Side-chain replacements in a minibinder against a LuxR-type domain protein

The target was an HTH luxR-type domain-containing protein from Flavobacteriia.

Target sequence: MQIRDFIEDHHAFIERIEDRLSAFQRTSDPYYLEEMKQLIQRKKRATSSFYVESQFSEITEENFLQKLQRAFPSLTSHELRICTLLKLGQSSKSIATNLSIKAASVDVARHRIRKKLEIPAGESLSRFLKSLD

Starting binder: DEEEKREKEKRLKKSKEWVKEFFKEIRAAKKAFKIVREGNTDDDDDALEFFYRMIPKFIEVLEEVIEFLREANRE

All structures and outcomes here were computed, with no assay behind them.

The first mutant carried L62M/N73Q and was predicted to underperform its parent, the starting binder. Binder L62 had packed against target I17 and I40, whereas methionine only grazed I40. Binder Q73 improved on the asparagine's marginal contacts, reaching target F24 and P30 and hydrogen-bonding to the S28 backbone. The pose shifted, and the gain at the helix end may not have repaid the lost central packing.

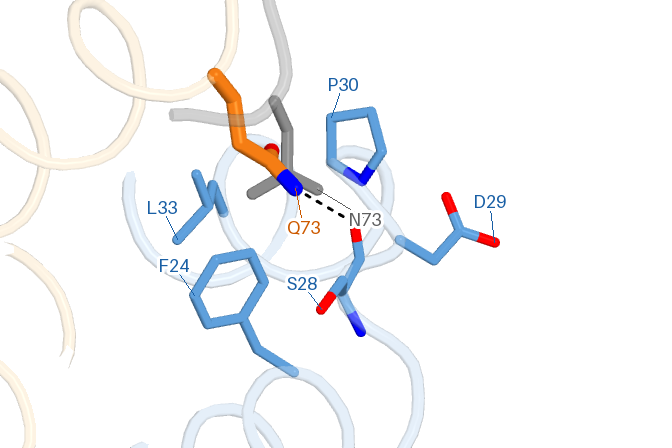
Binder N73Q near target F24, S28 and P30, with the old side chain gray, the new one orange and target residues blue. Only one of the repeated predictions is pictured each time, with dashes for its possible hydrogen bonds; the text follows the consensus of the predictions, so the two can differ.

Under N40I/P56Q, predicted affinity went up sharply. Binder N40, in the loop between the helices, had made no lasting contact, but isoleucine settled against target I3 and I7 in a shifted pose. Neither proline nor glutamine at binder 56 held a steady contact, although removing a proline may have steadied the second helix. Either replacement could have contributed, and this mutant became the parent.

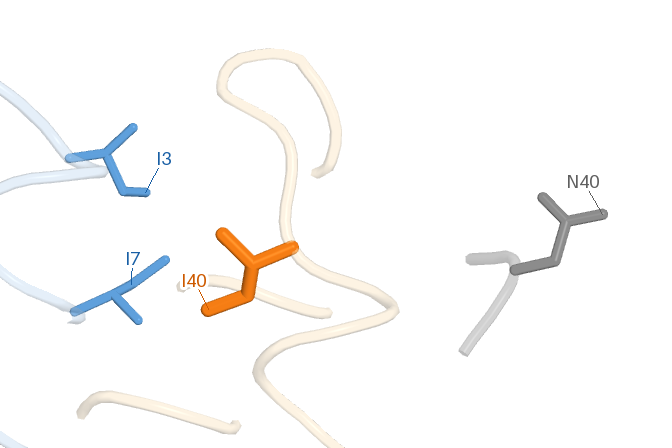
Binder N40I beside target I3 and I7, with the old binder laid onto the new pose.

When F22W/L69F was made, binding was expected to be far poorer. Binder F22 had lain against target I17, L21 and M36, and tryptophan retained only L21. Binder F69 kept the leucine's partners, target F24 and L33. The larger indole may have fitted this hydrophobic patch badly, though it was not tested alone.

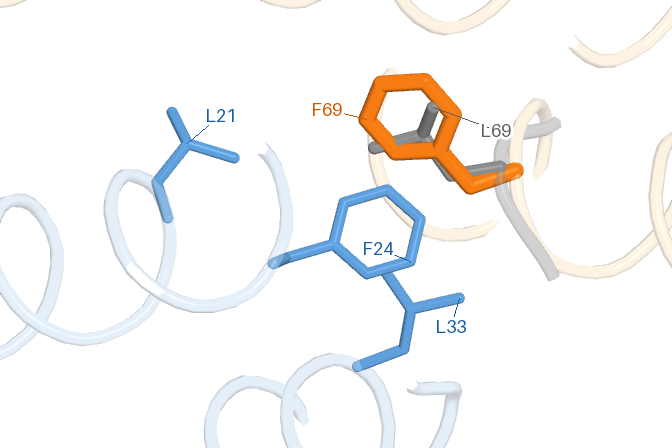
Binder L69F among target L21, F24 and L33.

With L48I/E63Y included, the binder fell behind the parent in the prediction. Isoleucine at binder 48 kept target I3 but lost F50. Binder E63 had formed a salt bridge with target K44 and a hydrogen bond with Q41, while the uncharged tyrosine merely rested on K37. Both replacements thus gave up contacts.

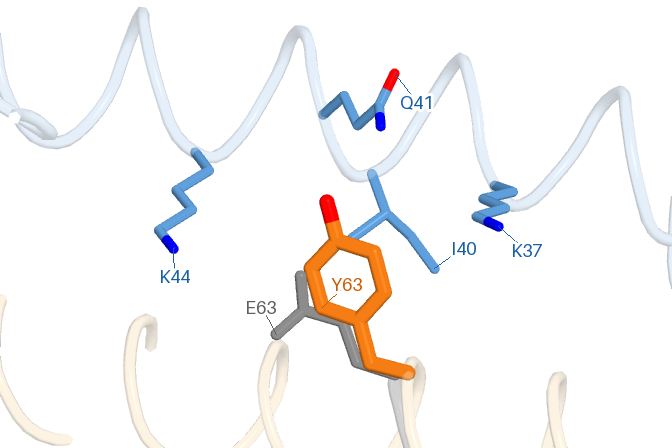
Binder E63Y with target K37, I40, Q41 and K44.

Once F23I/R70G was made, the modelled interaction was undermined. Binder I23 met the same target residues as the phenylalanine, L21, S22 and Q25. Glycine at binder 70 lost the arginine's salt bridge to target E34 and most of its contact with L33, and may also have loosened the helix.

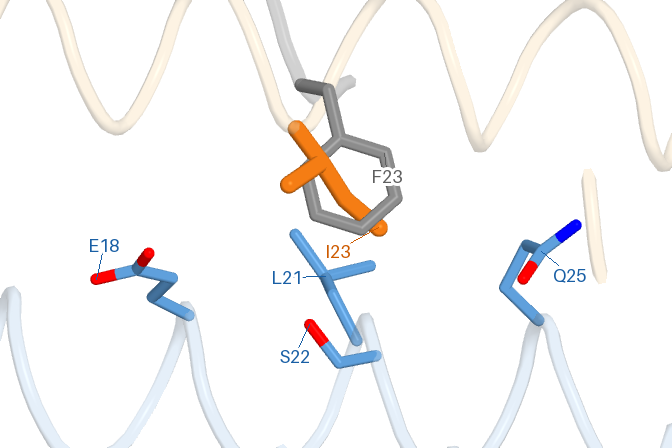
Binder F23I with target E18, L21, S22 and Q25.

The mutant carrying A29W/R70E was also predicted to bind less well than the parent. Binder A29 had brushed target I14, and tryptophan found no stable partner. Reversing the charge at binder 70 traded a salt bridge with target E34 for one with K37, but put like charges together at E34 and gave up packing on L33.

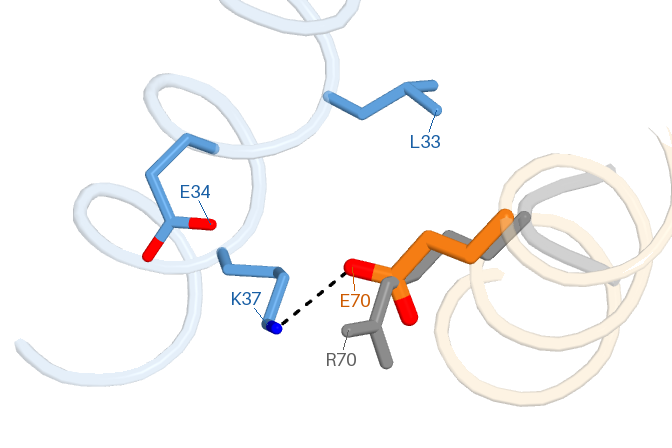
Binder R70E with target L33, E34 and K37, the old binder laid onto the new pose.

Under I40A/R70E, computed affinity went down. Binder E70 made the same exchange of charge partners, while alanine in the binder loop lost target I3 and hardly reached I7. This was consistent with a useful role for the isoleucine, although the charge reversal could also have explained the decline.

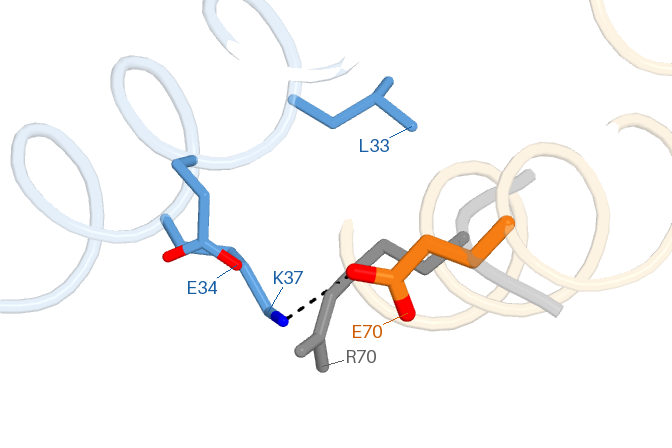
Binder R70E with target L33, E34 and K37.

When D45K/Y52I was made, binding was predicted to be better. Binder D45 had sat near the like charge of target E58, and lysine removed that repulsion while making little contact itself. Binder Y52 had packed against target T47 and Y51, whereas isoleucine nestled among the rings of F6, F50 and Y51. Charge relief and a better hydrophobic fit were both plausible causes, and this mutant became the parent.

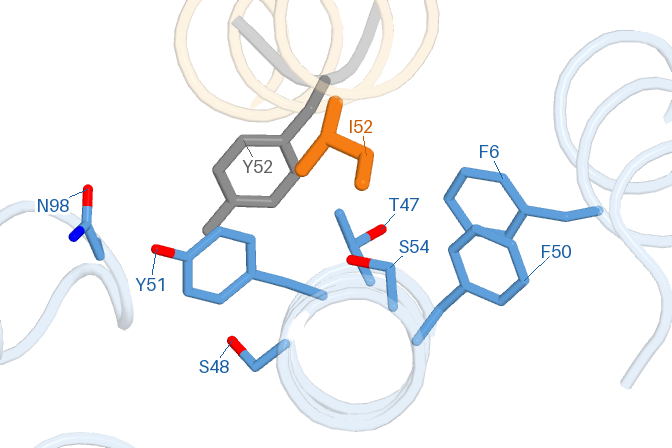
Binder Y52I with target F6, T47, F50 and Y51.

With A29E/D42E included, the binder was expected to track the parent closely. Binder E29 went well beyond the alanine's light touch on target I14, adding a hydrogen bond to H10 and a salt bridge to R81. Binder E42 lay against target I3, which the aspartate had only skimmed. The new polar contacts may have done no more than repay the cost of shedding water, and neither replacement was kept.

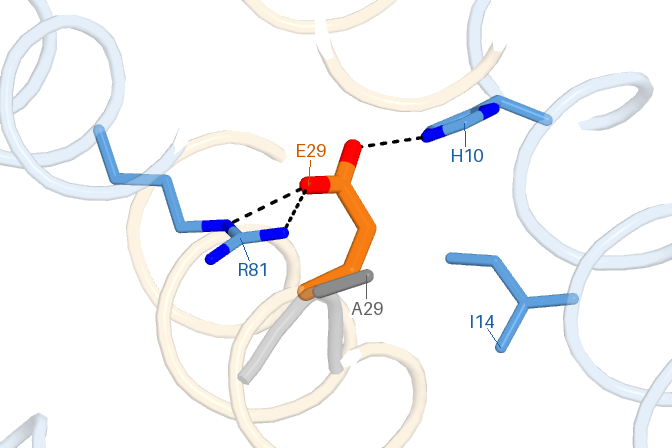
Binder A29E with target H10, I14 and R81, the old binder laid onto the new pose.

Once D42E/I59L was made, the modelled interaction remained about as strong as the parent's. Binder E42 again reached target I3. Leucine at binder 59 kept target K43 and K44 and added F13 and I40, but binder L62 lost F13, so packing seemed to have been redistributed rather than improved.

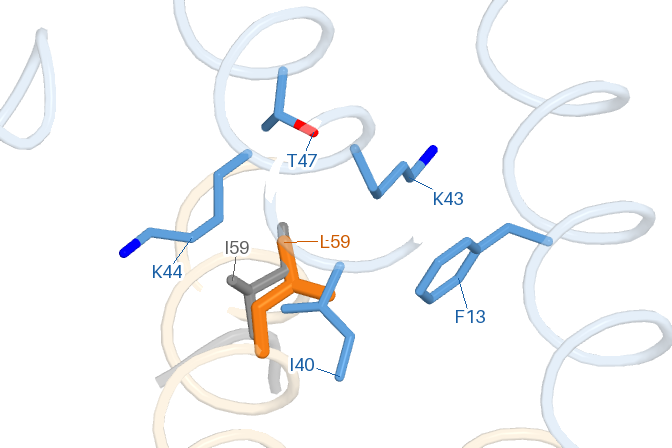
Binder I59L with target F13, I40, K43 and K44.

The mutant carrying R37S/D42E roughly matched the parent in predicted binding. Serine at binder 37 touched target I7 as the arginine had, and binder E42 once more met target I3. The long, charged side chain at 37 appeared dispensable here, and the parent was retained.

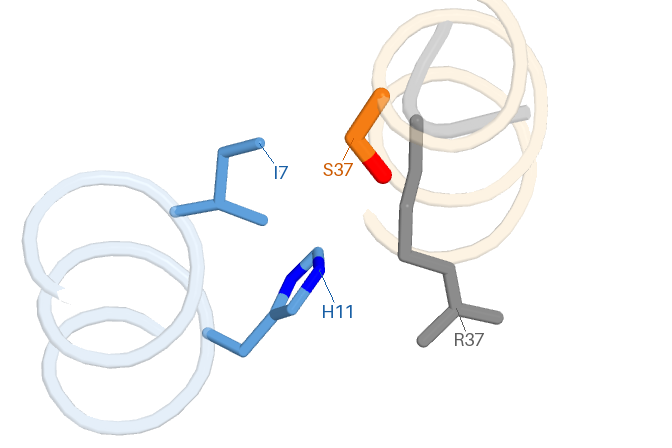
Binder R37S near target I7 and H11.

Under L48P/L69Q, predicted affinity fell steeply. Binder L48 had covered target I3 and F50, and binder L69 had covered target L33. The mutant could not be placed reliably, so its contacts were unknown. A helix-breaking proline and a polar glutamine may have disrupted hydrophobic anchors at both ends of the second helix.

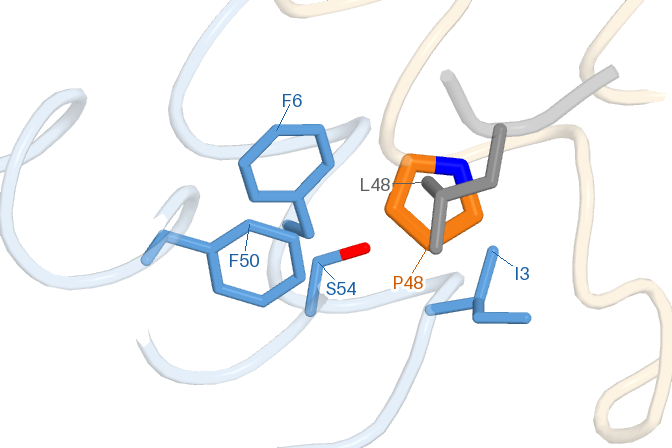
Binder L48P with target I3, F6, F50 and S54.

When S15T/F51L was made, binding was expected to be much poorer. Threonine at binder 15 firmed up the serine's faint contact with target F24. Binder F51, however, had spanned target F6, I7 and H10, and leucine reached only I7. The smaller side chain probably left this site underfilled.

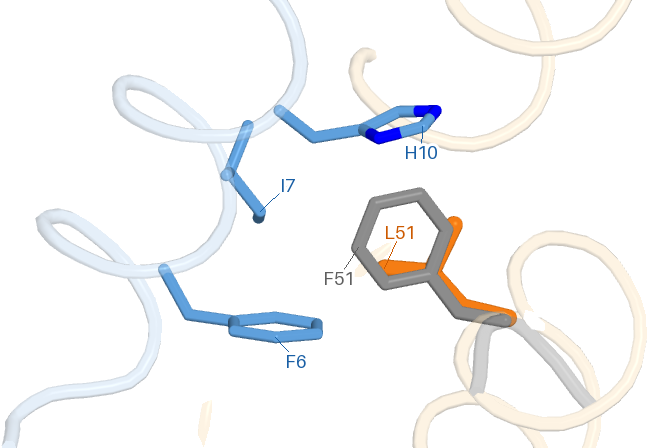
Binder F51L with target F6, I7 and H10.

With F51Y/Q56Y included, the binder stayed about level with the parent in the prediction. Binder Y51 preserved all the phenylalanine's contacts, suggesting that a six-membered aromatic ring suited the site. Binder Q56, which in this parent hydrogen-bonded to the backbone of target N98, gave way to a tyrosine that packed against target T47, L99 and S100 and hydrogen-bonded to S48. These contacts brought no evident net gain, and the parent stood.

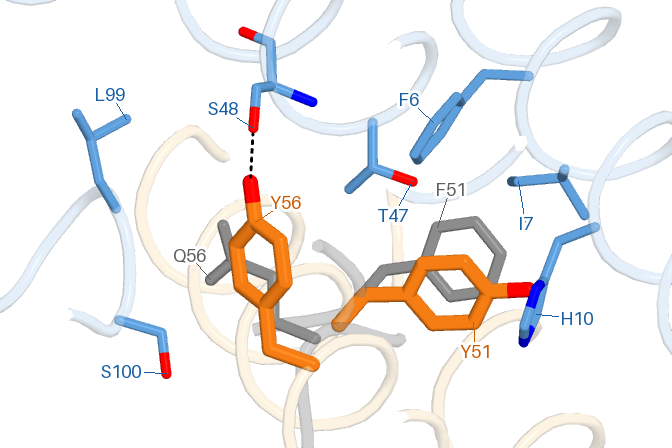
Binder Q56Y and F51Y with target F6, I7, H10, T47, S48, L99 and S100.

Once S15N/I55A was made, the modelled interaction was severely weakened. Binder N15 lay against target F24, as threonine had. Binder I55 had bridged target F6, H10 and T47, and alanine kept only H10. A gap in the hydrophobic core was the likelier cause, though a cost of replacing binder S15 could not be excluded.

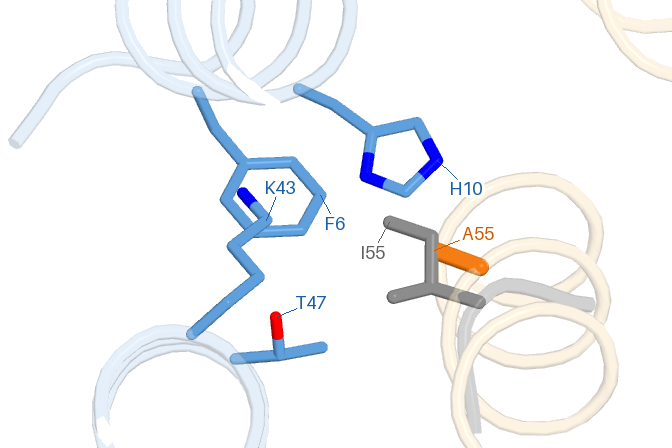
Binder I55A with target F6, H10, K43 and T47.

The mutant carrying T41I/F51H was predicted to fall far short of the parent. Isoleucine at binder 41 lost the threonine's slight contact with target I3. Binder H51 kept target I7 and hydrogen-bonded to H10, but lost F6, and the pose moved. Like leucine, and unlike tyrosine, histidine failed to reach target F6, which suggested that this contact mattered.

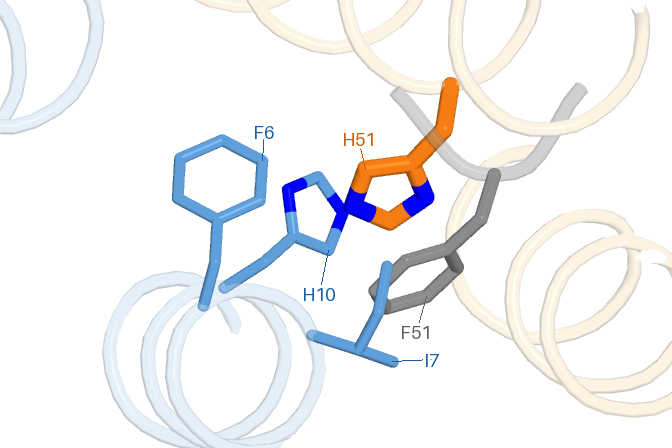
Binder F51H with target F6, I7 and H10.

Under F23Y/F58Y, computed affinity declined. Binder Y23 kept target L21 and exchanged packing on S22 and Q25 for hydrogen bonds. Binder F58 had packed against target H10 and F13, but tyrosine scarcely met either. The hydroxyl that seemed tolerable at binder 51 may have been harder to accommodate at 58.

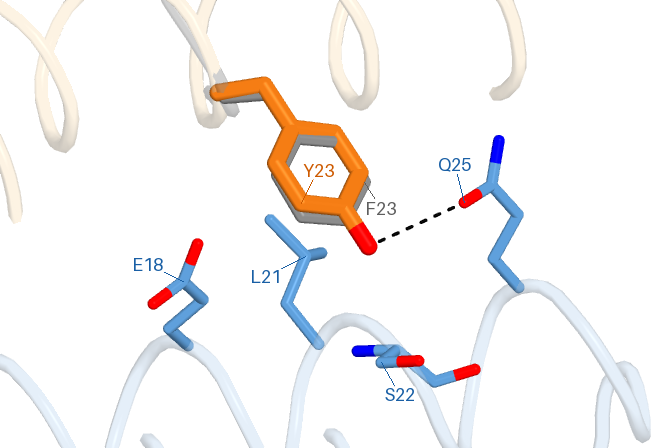
Binder F23Y with target E18, L21, S22 and Q25.

When I26S/I40Y was made, binding was expected to be far poorer. Binder I26 had packed against target I17 and E18, and serine offered only a hydrogen bond to E18. Tyrosine at binder 40 lost the isoleucine's hold on target I7. Together with the alanine mutant, this hinted that the loop needed a medium-sized aliphatic side chain.

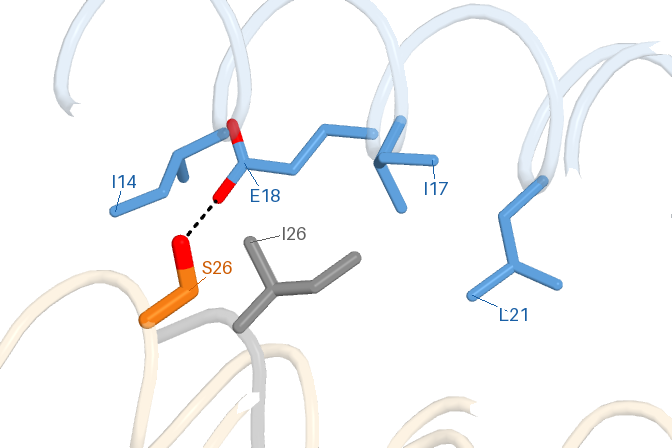
Binder I26S with target I14, I17, E18 and L21.

With K45E/I52L included, the binder trailed the parent badly in the prediction. Binder E45 restored a negative charge beside target E58. Leucine at binder 52 kept target F6 but lost F50 and Y51, despite being an isomer of isoleucine. Both apparent benefits of D45K/Y52I were thus undone together, leaving their shares unresolved.

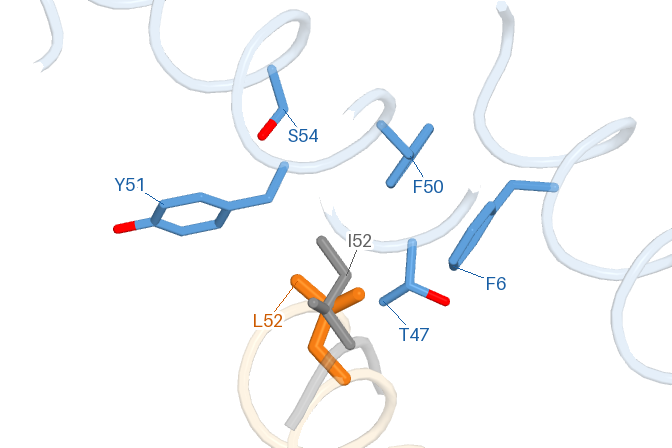
Binder I52L with target F6, T47, F50, Y51 and S54.

The best design was therefore the start with N40I/D45K/Y52I/P56Q. It had a confidently modelled interface and was predicted to bind far better than the starting binder.

Final binder: DEEEKREKEKRLKKSKEWVKEFFKEIRAAKKAFKIVREGITDDDKDALEFFIRMIQKFIEVLEEVIEFLREANRE

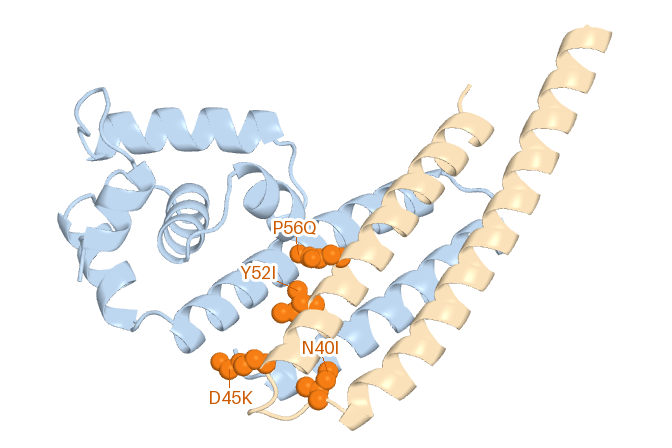
The final complex, with the target pale blue, the binder pale orange and side chains that differ from the start as orange spheres.

The predictions favored a closely fitted hydrophobic face, although paired replacements made each preference an inference. Around target I3, F6, I7, H10, F50 and Y51, they favored phenylalanine or tyrosine at binder 51, leucine at 48 and isoleucine at 40, 52 and 55. Along target F13, I17, L21, L33, M36 and I40, they favored phenylalanine at binder 22, 23 and 58, isoleucine at 26 and leucine at 62 and 69. At the edges, the preferred charges complemented the target: binder E63 against K44, binder R70 against E34, and lysine rather than an acid at binder 45 near E58.

The changes to avoid were shrinking or polarizing the hydrophobic anchors, enlarging binder 22, 40 or 69, and placing proline or glycine in the second helix. Binder 37, 42 and 59 tolerated the replacements tried, but additional peripheral contacts did not by themselves raise predicted affinity.